The target is the bacterial urease accessory protein UreE.

Target sequence: MLRATTILPAGSWTIDAARDTVTLTFDDRFRRRKAYTAEAGLAFLLDLPEATVLRDGDALRLDDGSLVAVRAAPEPLIEVTAGEAIGLARLAWHLGNRHLPAEIDGARILIRHDHVIEIMLRGLGAGVREVMAPFNPEGGAYGEHNRAASHPHAHHHDDHEHPHDHGDGHTHHH

Starting minibinder: MRRGRGRLVLYMRRVRLRVDADDDDTLDAAAKRRAEEIMDEIRREYGERLVAVFFKSYPEAPNVAIINVYYIVEED

Predicted starting complex, target first:
């Protein structure tokens, strides 16, 4: 099976050069090591040192030098807009504080569809509408701020401790 | 027995799971099992106040998954 270990960012490669295409939802575009079957039947293994977002318009370079184009598949999302009771910036802060992937576009926020989150947001006074669209969440929402590139192999300590040494279930003893 | 309807609040519990796994499918399966345990703990802790619980996980490194367990609680 051919292996993909290099991502060419959108705009850095010639679209006509792609041998095949993968069209994927966001969950299948945030991966480290996974096998795919492209649209024309090419099977390959994505094999990265860490989970990386494959963005719409990226290419994957395979071991034989050929390229596979990446496309973001439309998927169920919620479009969140400001309401009279709550502004968009505060909505974005609430969602970002929980590491919920969100795409932000000046006038709206997109998140993956979840019926209970939709109800919660309406309860906060947000406008909420279901849409089918490609999902391109903000880079920091899924670990990019983790600076994994600066420590690819460094400091994997044997005694890696959790933030709180004795937390069992984090329910704070009892 | 509650009369008034409380507001919905979204919480998240983040767990880092280390497992001897080399691919995302094996790691995802382990993360799902751990997430299910955590969700059961949350169900027991909050009882009838719990409106929803679900998780998302992703592979961080060859044998490490990040698990975010989201839960929505009705609070006064």
């Amino acid at each position: 099976m051919l292996r993909a270990t290099t991502i060419l960012p959108a705009g850095s490669w010639t679209i006509d050069a792609a041998r095949d295409t993968v069209t994927l939802t966001f969950d299948d575009r945030f991966r480290r090591r996974k096998a795919y079957t492209a649209e024309a039947g090419l099977a390959f293994l994505l094999d990265l040192p860490e989970a990386t977002v494959l963005r719409d318009g990226d290419a994957l370079r395979l071991d034989d030098g050929s390229l596979v184009a990446v496309r973001a598949a439309p998927e169920p999302l919620i479009e969140v807009t400001a309401g009279e009771a709550i502004g968009l910036a505060r909505l974005a802060w609430h969602l970002g504080n929980r590491h919920l992937p969100a795409e932000i576009d000046g006038a709206r926020i997109l998140i993956r569809h979840d019926h209970v989150i939709e109800i919660m947001l309406r309860g906060l006074g947000a406008g909420v509408r279901e849409v089918m669209a490609p999902f391109n969440p903000e880079g920091g929402a899924y670990g990019e701020h983790n600076r994994a590139a600066s420590h690819p192999h460094a400091h994997h300590h044997d005694d890696h401790e959790h933030p709180h040494d004795h937390g069992d279930g984090h329910t704070h003893h009892h | 027995m509650r009369r008034g309807r409380g507001r919905l609040v979204l919480y998240m519990r983040r767990v880092r799971l280390r497992v001897d796994a080399d691919d995302d499918d094996t790691l995802d399966a382990a993360a799902k099992r751990r997430a299910e345990e955590i969700m059961d703990e949350i169900r027991r802790e909050y009882g009838e106040r719990l409106v929803a619980v679900f998780f998302k996980s992703y592979p961080e490194a060859p044998n490490v998954a990040i698990i975010n367990v989201y839960y929505i609680v009705e609070e006064d």

All structures and binding outcomes here come from computation, not from experiment.

## Y58S

The binder's Tyr58, on its second strand, rests against the target's Phe30. Could Y58S cost the binder some of its grip?

No, the predicted grip stays about the same, and the starting design remains the running best. Ser58 still meets Phe30 in a shifted pose, so this contact apparently needs no ring from the binder.

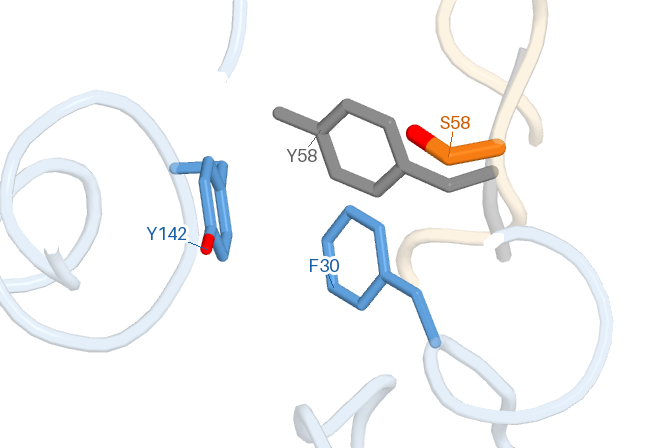
Y58S is shown with the old side chain in gray, the new one in orange, and the target's Phe30 and Tyr142 in blue. In every panel, a dashed line is a polar contact in that particular model; the discussion ignores those that don't recur across predictions.

## D24T

Asp24, in the binder's first helix, nestles against the target's Arg31, Arg32 and Arg33 and hydrogen-bonds to the backbone of the last two. Where does D24T land relative to the running best?

Far below it in predicted binding. The variant cannot be placed reliably on the target. Threonine, branched and uncharged, probably cannot reproduce aspartate's hydrogen bonds in this positive patch.

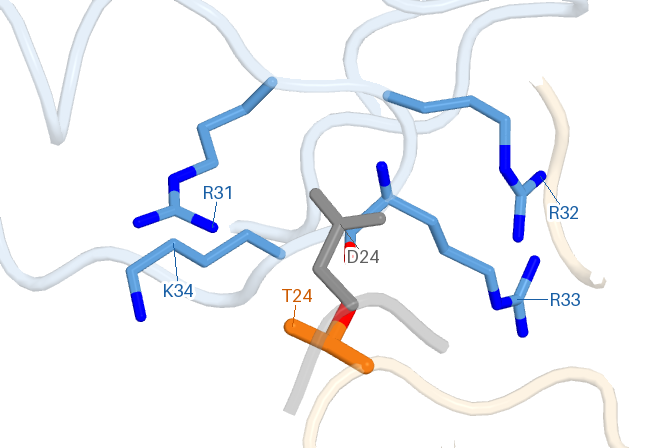
D24T is overlaid on the earlier pose, beside the target's Arg31 to Lys34.

## E60M

Glu60, on the binder's second strand, only grazes the target's Glu50 and Ala51. Judge E60M: does binding drop?

No, predicted binding holds steady, and the mutation is not kept. In a shifted pose, Met60 leans on the target's Phe30 and forms a backbone hydrogen bond with Ala51, without evident benefit.

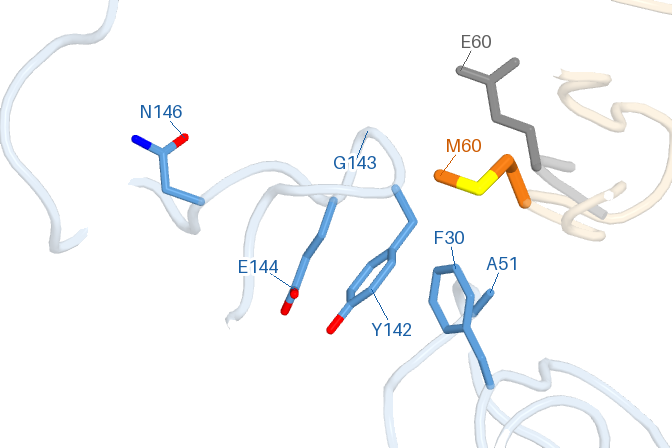
E60M is shown with target residues including Phe30, Ala51 and Tyr142.

## R13S

Arg13, on the binder's first strand, touches the target's His170. Could R13S loosen the binder's hold?

No, the modelled hold is much as before, and the running best stands. Ser13 finds no lasting partner, and the binder shifts, its Leu8 leaving the target's Ile119 and its Phe54 leaving the target's Asp114. The His170 contact seems dispensable.

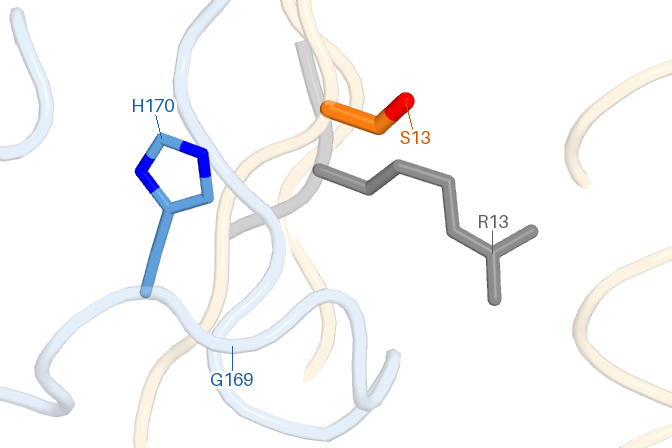
R13S appears beside the target's Gly169 and His170.

## D23L

Asp23, in a binder loop, just brushes the target's Arg32 and Arg33. How does D23L rank against the running best?

It is predicted to bind far worse, and no dependable arrangement emerges. Such light contacts do not explain the loss. Aspartate may shape the loop or complement the nearby positive charges in ways leucine cannot.

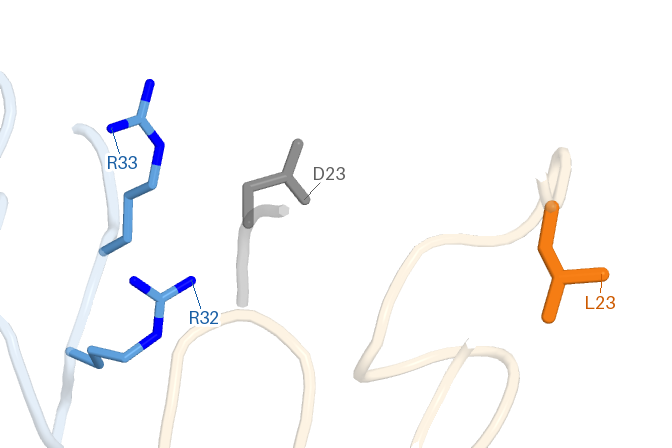
D23L is superimposed on the earlier pose, near the target's Arg32 and Arg33.

## D22N

In the same binder loop, Asp22 makes backbone hydrogen bonds with the target's Arg32 and Arg33, plus a salt bridge with Arg33. Does binding fall with D22N?

No, computed binding is about level, so Asp22 stays. After a shift, Asn22 retains just the backbone bond to Arg33, suggesting that charge matters little at this position.

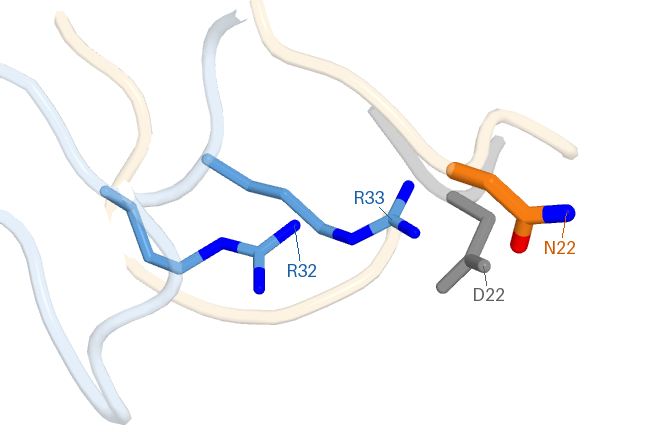
D22N is shown next to the target's Arg32 and Arg33.

## F54I

Phe54, on the binder's second strand, lies against the target's Asp114 and Ile117. Could F54I weaken the grip?

No, the predicted grip tightens, and this variant becomes the running best. Ile54 touches the target's Asp114 and Val116. As the pose adjusts, the binder's Lys56 reaches the target's Leu100 and forms a salt bridge with Asp114, and the binder's Arg14 meets the target's His99. The binder gives up its Leu8 contact with the target's Ile119 and its Tyr70 hydrogen bond to His99. A smaller side chain may let the strand settle more favorably.

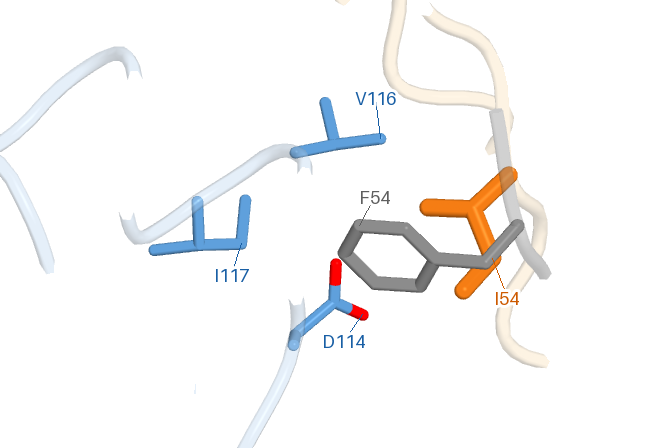
F54I is shown facing the target's Asp114, Val116 and Ile117.

## K56E

Besides touching the target's Leu100 and pairing with its Asp114, the binder's Lys56 sits near a like charge, the target's Arg112. Where does K56E land relative to the running best?

Far below it, by prediction. Glu56 does form a salt bridge with Arg112 in a shifted pose, but the Leu100 and Asp114 contacts go. A negative charge is probably unwelcome so near Asp114.

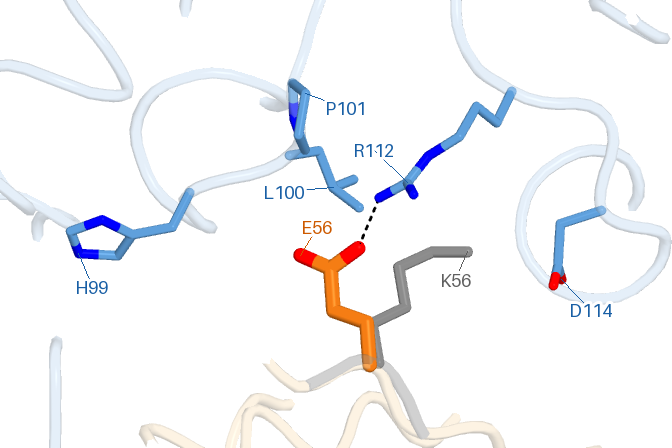
K56E appears among target residues including Leu100, Arg112 and Asp114.

## Y58E

The binder's Tyr58 still rests on the target's Phe30. Judge Y58E: does binding decline?

No, modelled binding hardly changes, and Tyr58 is retained. Glu58 keeps the Phe30 contact, while a shift brings the binder's Pro59 against the target's Ala51. As with serine, the position appears tolerant.

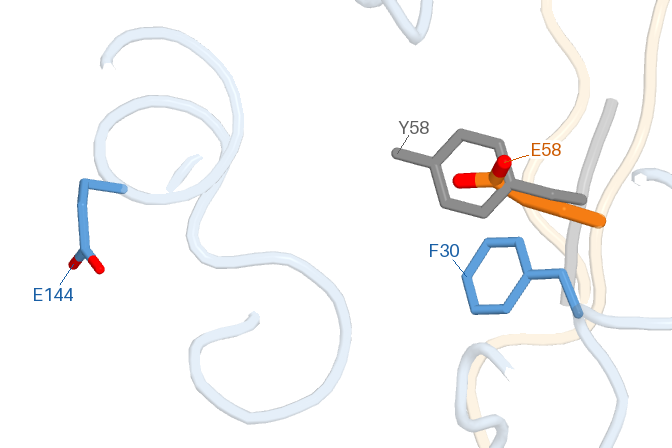
Y58E is shown with the target's Phe30 and Glu144.

## I54S

The binder's Ile54 sits against the target's Asp114 and Val116. Could I54S cost the binder some of its hold?

No, the predicted hold becomes far stronger, making this the running best. Ser54 still touches Val116 and now hydrogen-bonds to Asp114. In the adjusted pose, the binder's Lys56 leaves the target's Leu100 to lie along Arg112 and bond to the His113 backbone, and the binder's Tyr70 reaches Val116. The progression from phenylalanine through isoleucine to serine suggests that small size helps, and that a hydroxyl suits Asp114 better than a hydrocarbon does.

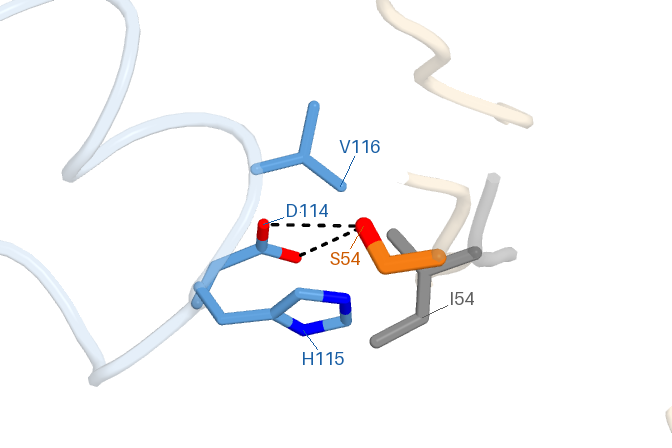
I54S appears beside the target's Asp114, His115 and Val116.

## M12S

Met12, on the binder's first strand, lies across the target's Arg98 and His99. Where does M12S stand against the running best?

Far below it in computed binding. Ser12 only skims the target's Arg98 and His164. The binder shifts: its Asp22 gains salt bridges with the target's Arg32 and Arg33, but its Lys56 loses the target's Arg112 and Asp114, and its Tyr58 leaves the target's Phe30. Methionine's long nonpolar side chain likely helps seat the whole sheet.

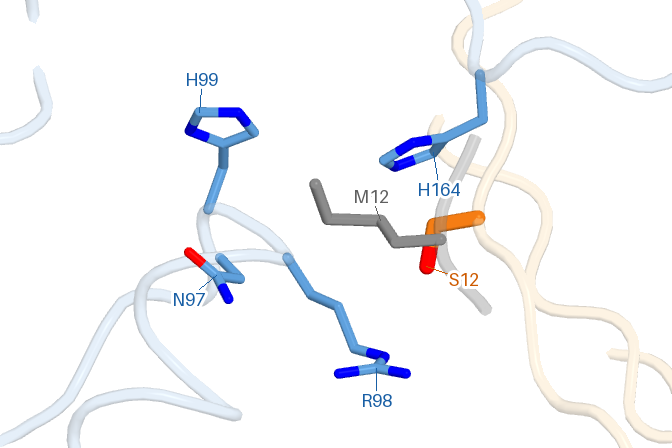
M12S is shown with the target's Asn97, Arg98, His99 and His164.

## L17N

Leu17, also on the binder's first strand, has no consistent contact with the target. Judge L17N: does binding drop?

Yes, predicted binding drops steeply, and the variant has no reliable placement. Interface contacts offer no explanation. Leucine may support the binder's own fold, which a polar asparagine could unsettle.

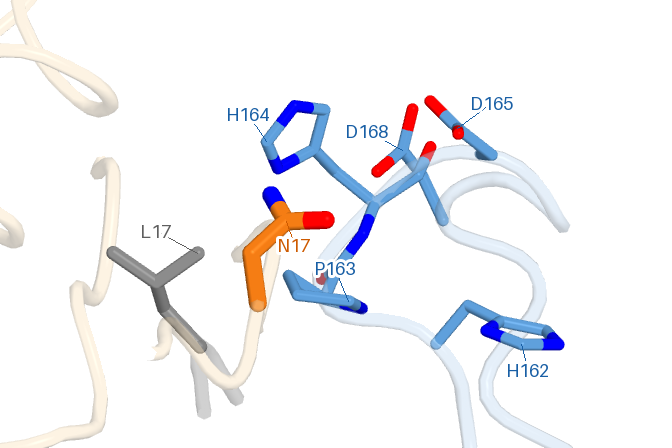
L17N is overlaid on the earlier pose, with target residues including His162, His164 and Asp168.

## V53I

Val53, on the binder's second strand, makes a backbone hydrogen bond with the target's His115. Could V53I loosen the grip?

No, the expected grip is about the same, and Val53 stays. The bond survives a shift in pose, as is plausible for a backbone contact when the side chains are so alike.

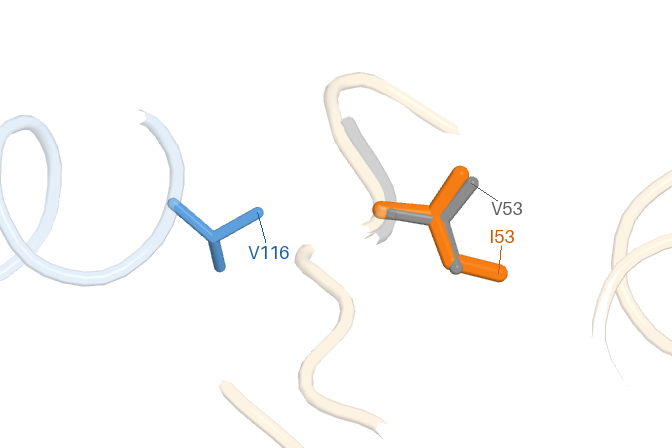
V53I is shown near the target's Val116, with the old binder laid onto the new pose.

## K56W

The binder's Lys56 now lies along the target's Arg112, bonds to its His113 backbone and pairs with its Asp114. Where does K56W land relative to the running best?

On par in predicted binding, so lysine is kept. With the pose shifted, Trp56 hydrogen-bonds to the target's Asp27 and presses against its Pro101, Arg112 and Tyr142. These contacts may offset the lost salt bridge. Unlike glutamate, both lysine and tryptophan can donate a hydrogen bond to a nearby aspartate.

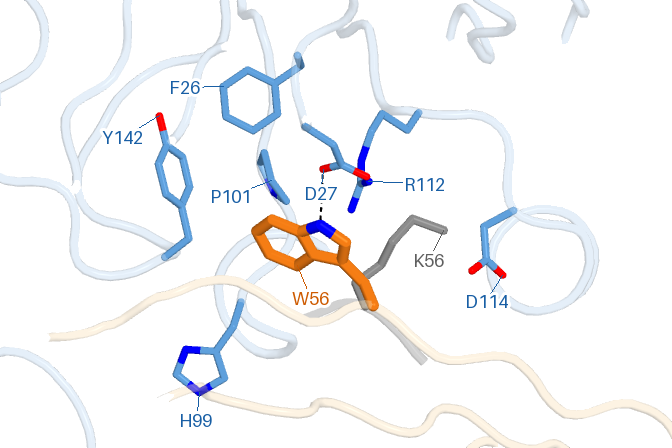
K56W appears among target residues including Asp27, Pro101, Arg112 and Tyr142.

## D28W

Asp28, in the binder's first helix, forms a salt bridge with the target's Arg31. Does binding suffer with D28W?

No, modelled binding holds steady, and the running best is unchanged. Trp28 lies against Arg31, and a shift brings the binder's Tyr58 and Pro59 to the target's Pro101 and Phe30, respectively. Packing seems able to replace the charge pair.

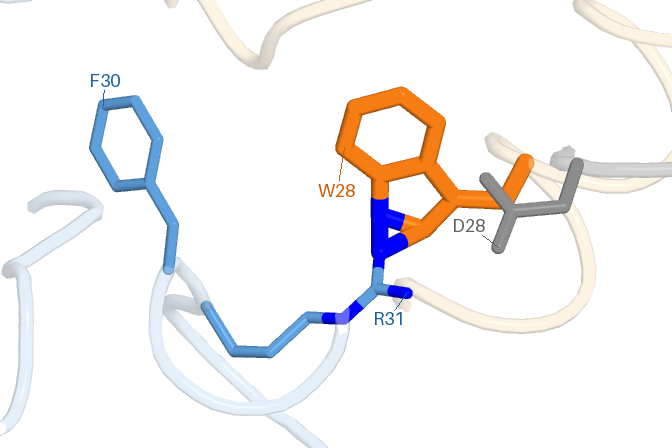
D28W is shown beside the target's Phe30 and Arg31.

## The overall best

The best design differs from the start only by F54S, reached through F54I and then I54S. It is predicted to bind far better, with a confidently modelled interface.

Final sequence: MRRGRGRLVLYMRRVRLRVDADDDDTLDAAAKRRAEEIMDEIRREYGERLVAVSFKSYPEAPNVAIINVYYIVEED

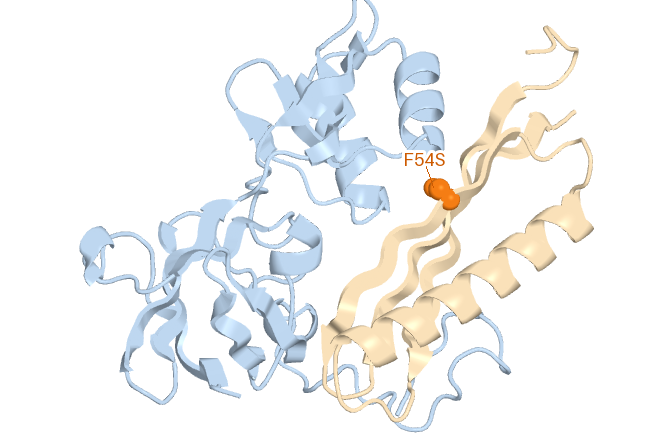
The final complex shows the target in pale blue and the binder in pale orange, with the F54S side chain as orange spheres.

## What UreE wants from a binder

The predictions favor a small hydrogen-bonding side chain at binder position 54, facing the target's Asp114 and Val116. At binder position 56 they favor a long hydrogen-bond donor, either lysine or tryptophan. They also favor keeping the binder's Met12 against the target's Arg98 and His99. The binder's Leu10, Tyr70 and Ile72 add packing nearby, though they were not varied.

Opposite the target's basic stretch from Arg31 to Lys34, the predictions favor aspartate at binder positions 23 and 24, while the charges at 22 and 28 are individually replaceable. Binder positions 13, 53, 58 and 60 tolerate the mutations tried, without gain.

For predicted binding, the choices to avoid in the binder are bulk at 54, a negative charge at 56, a short polar residue at 12, leucine at 23, threonine at 24, and a polar replacement for Leu17, even though that residue makes no steady contact with the target.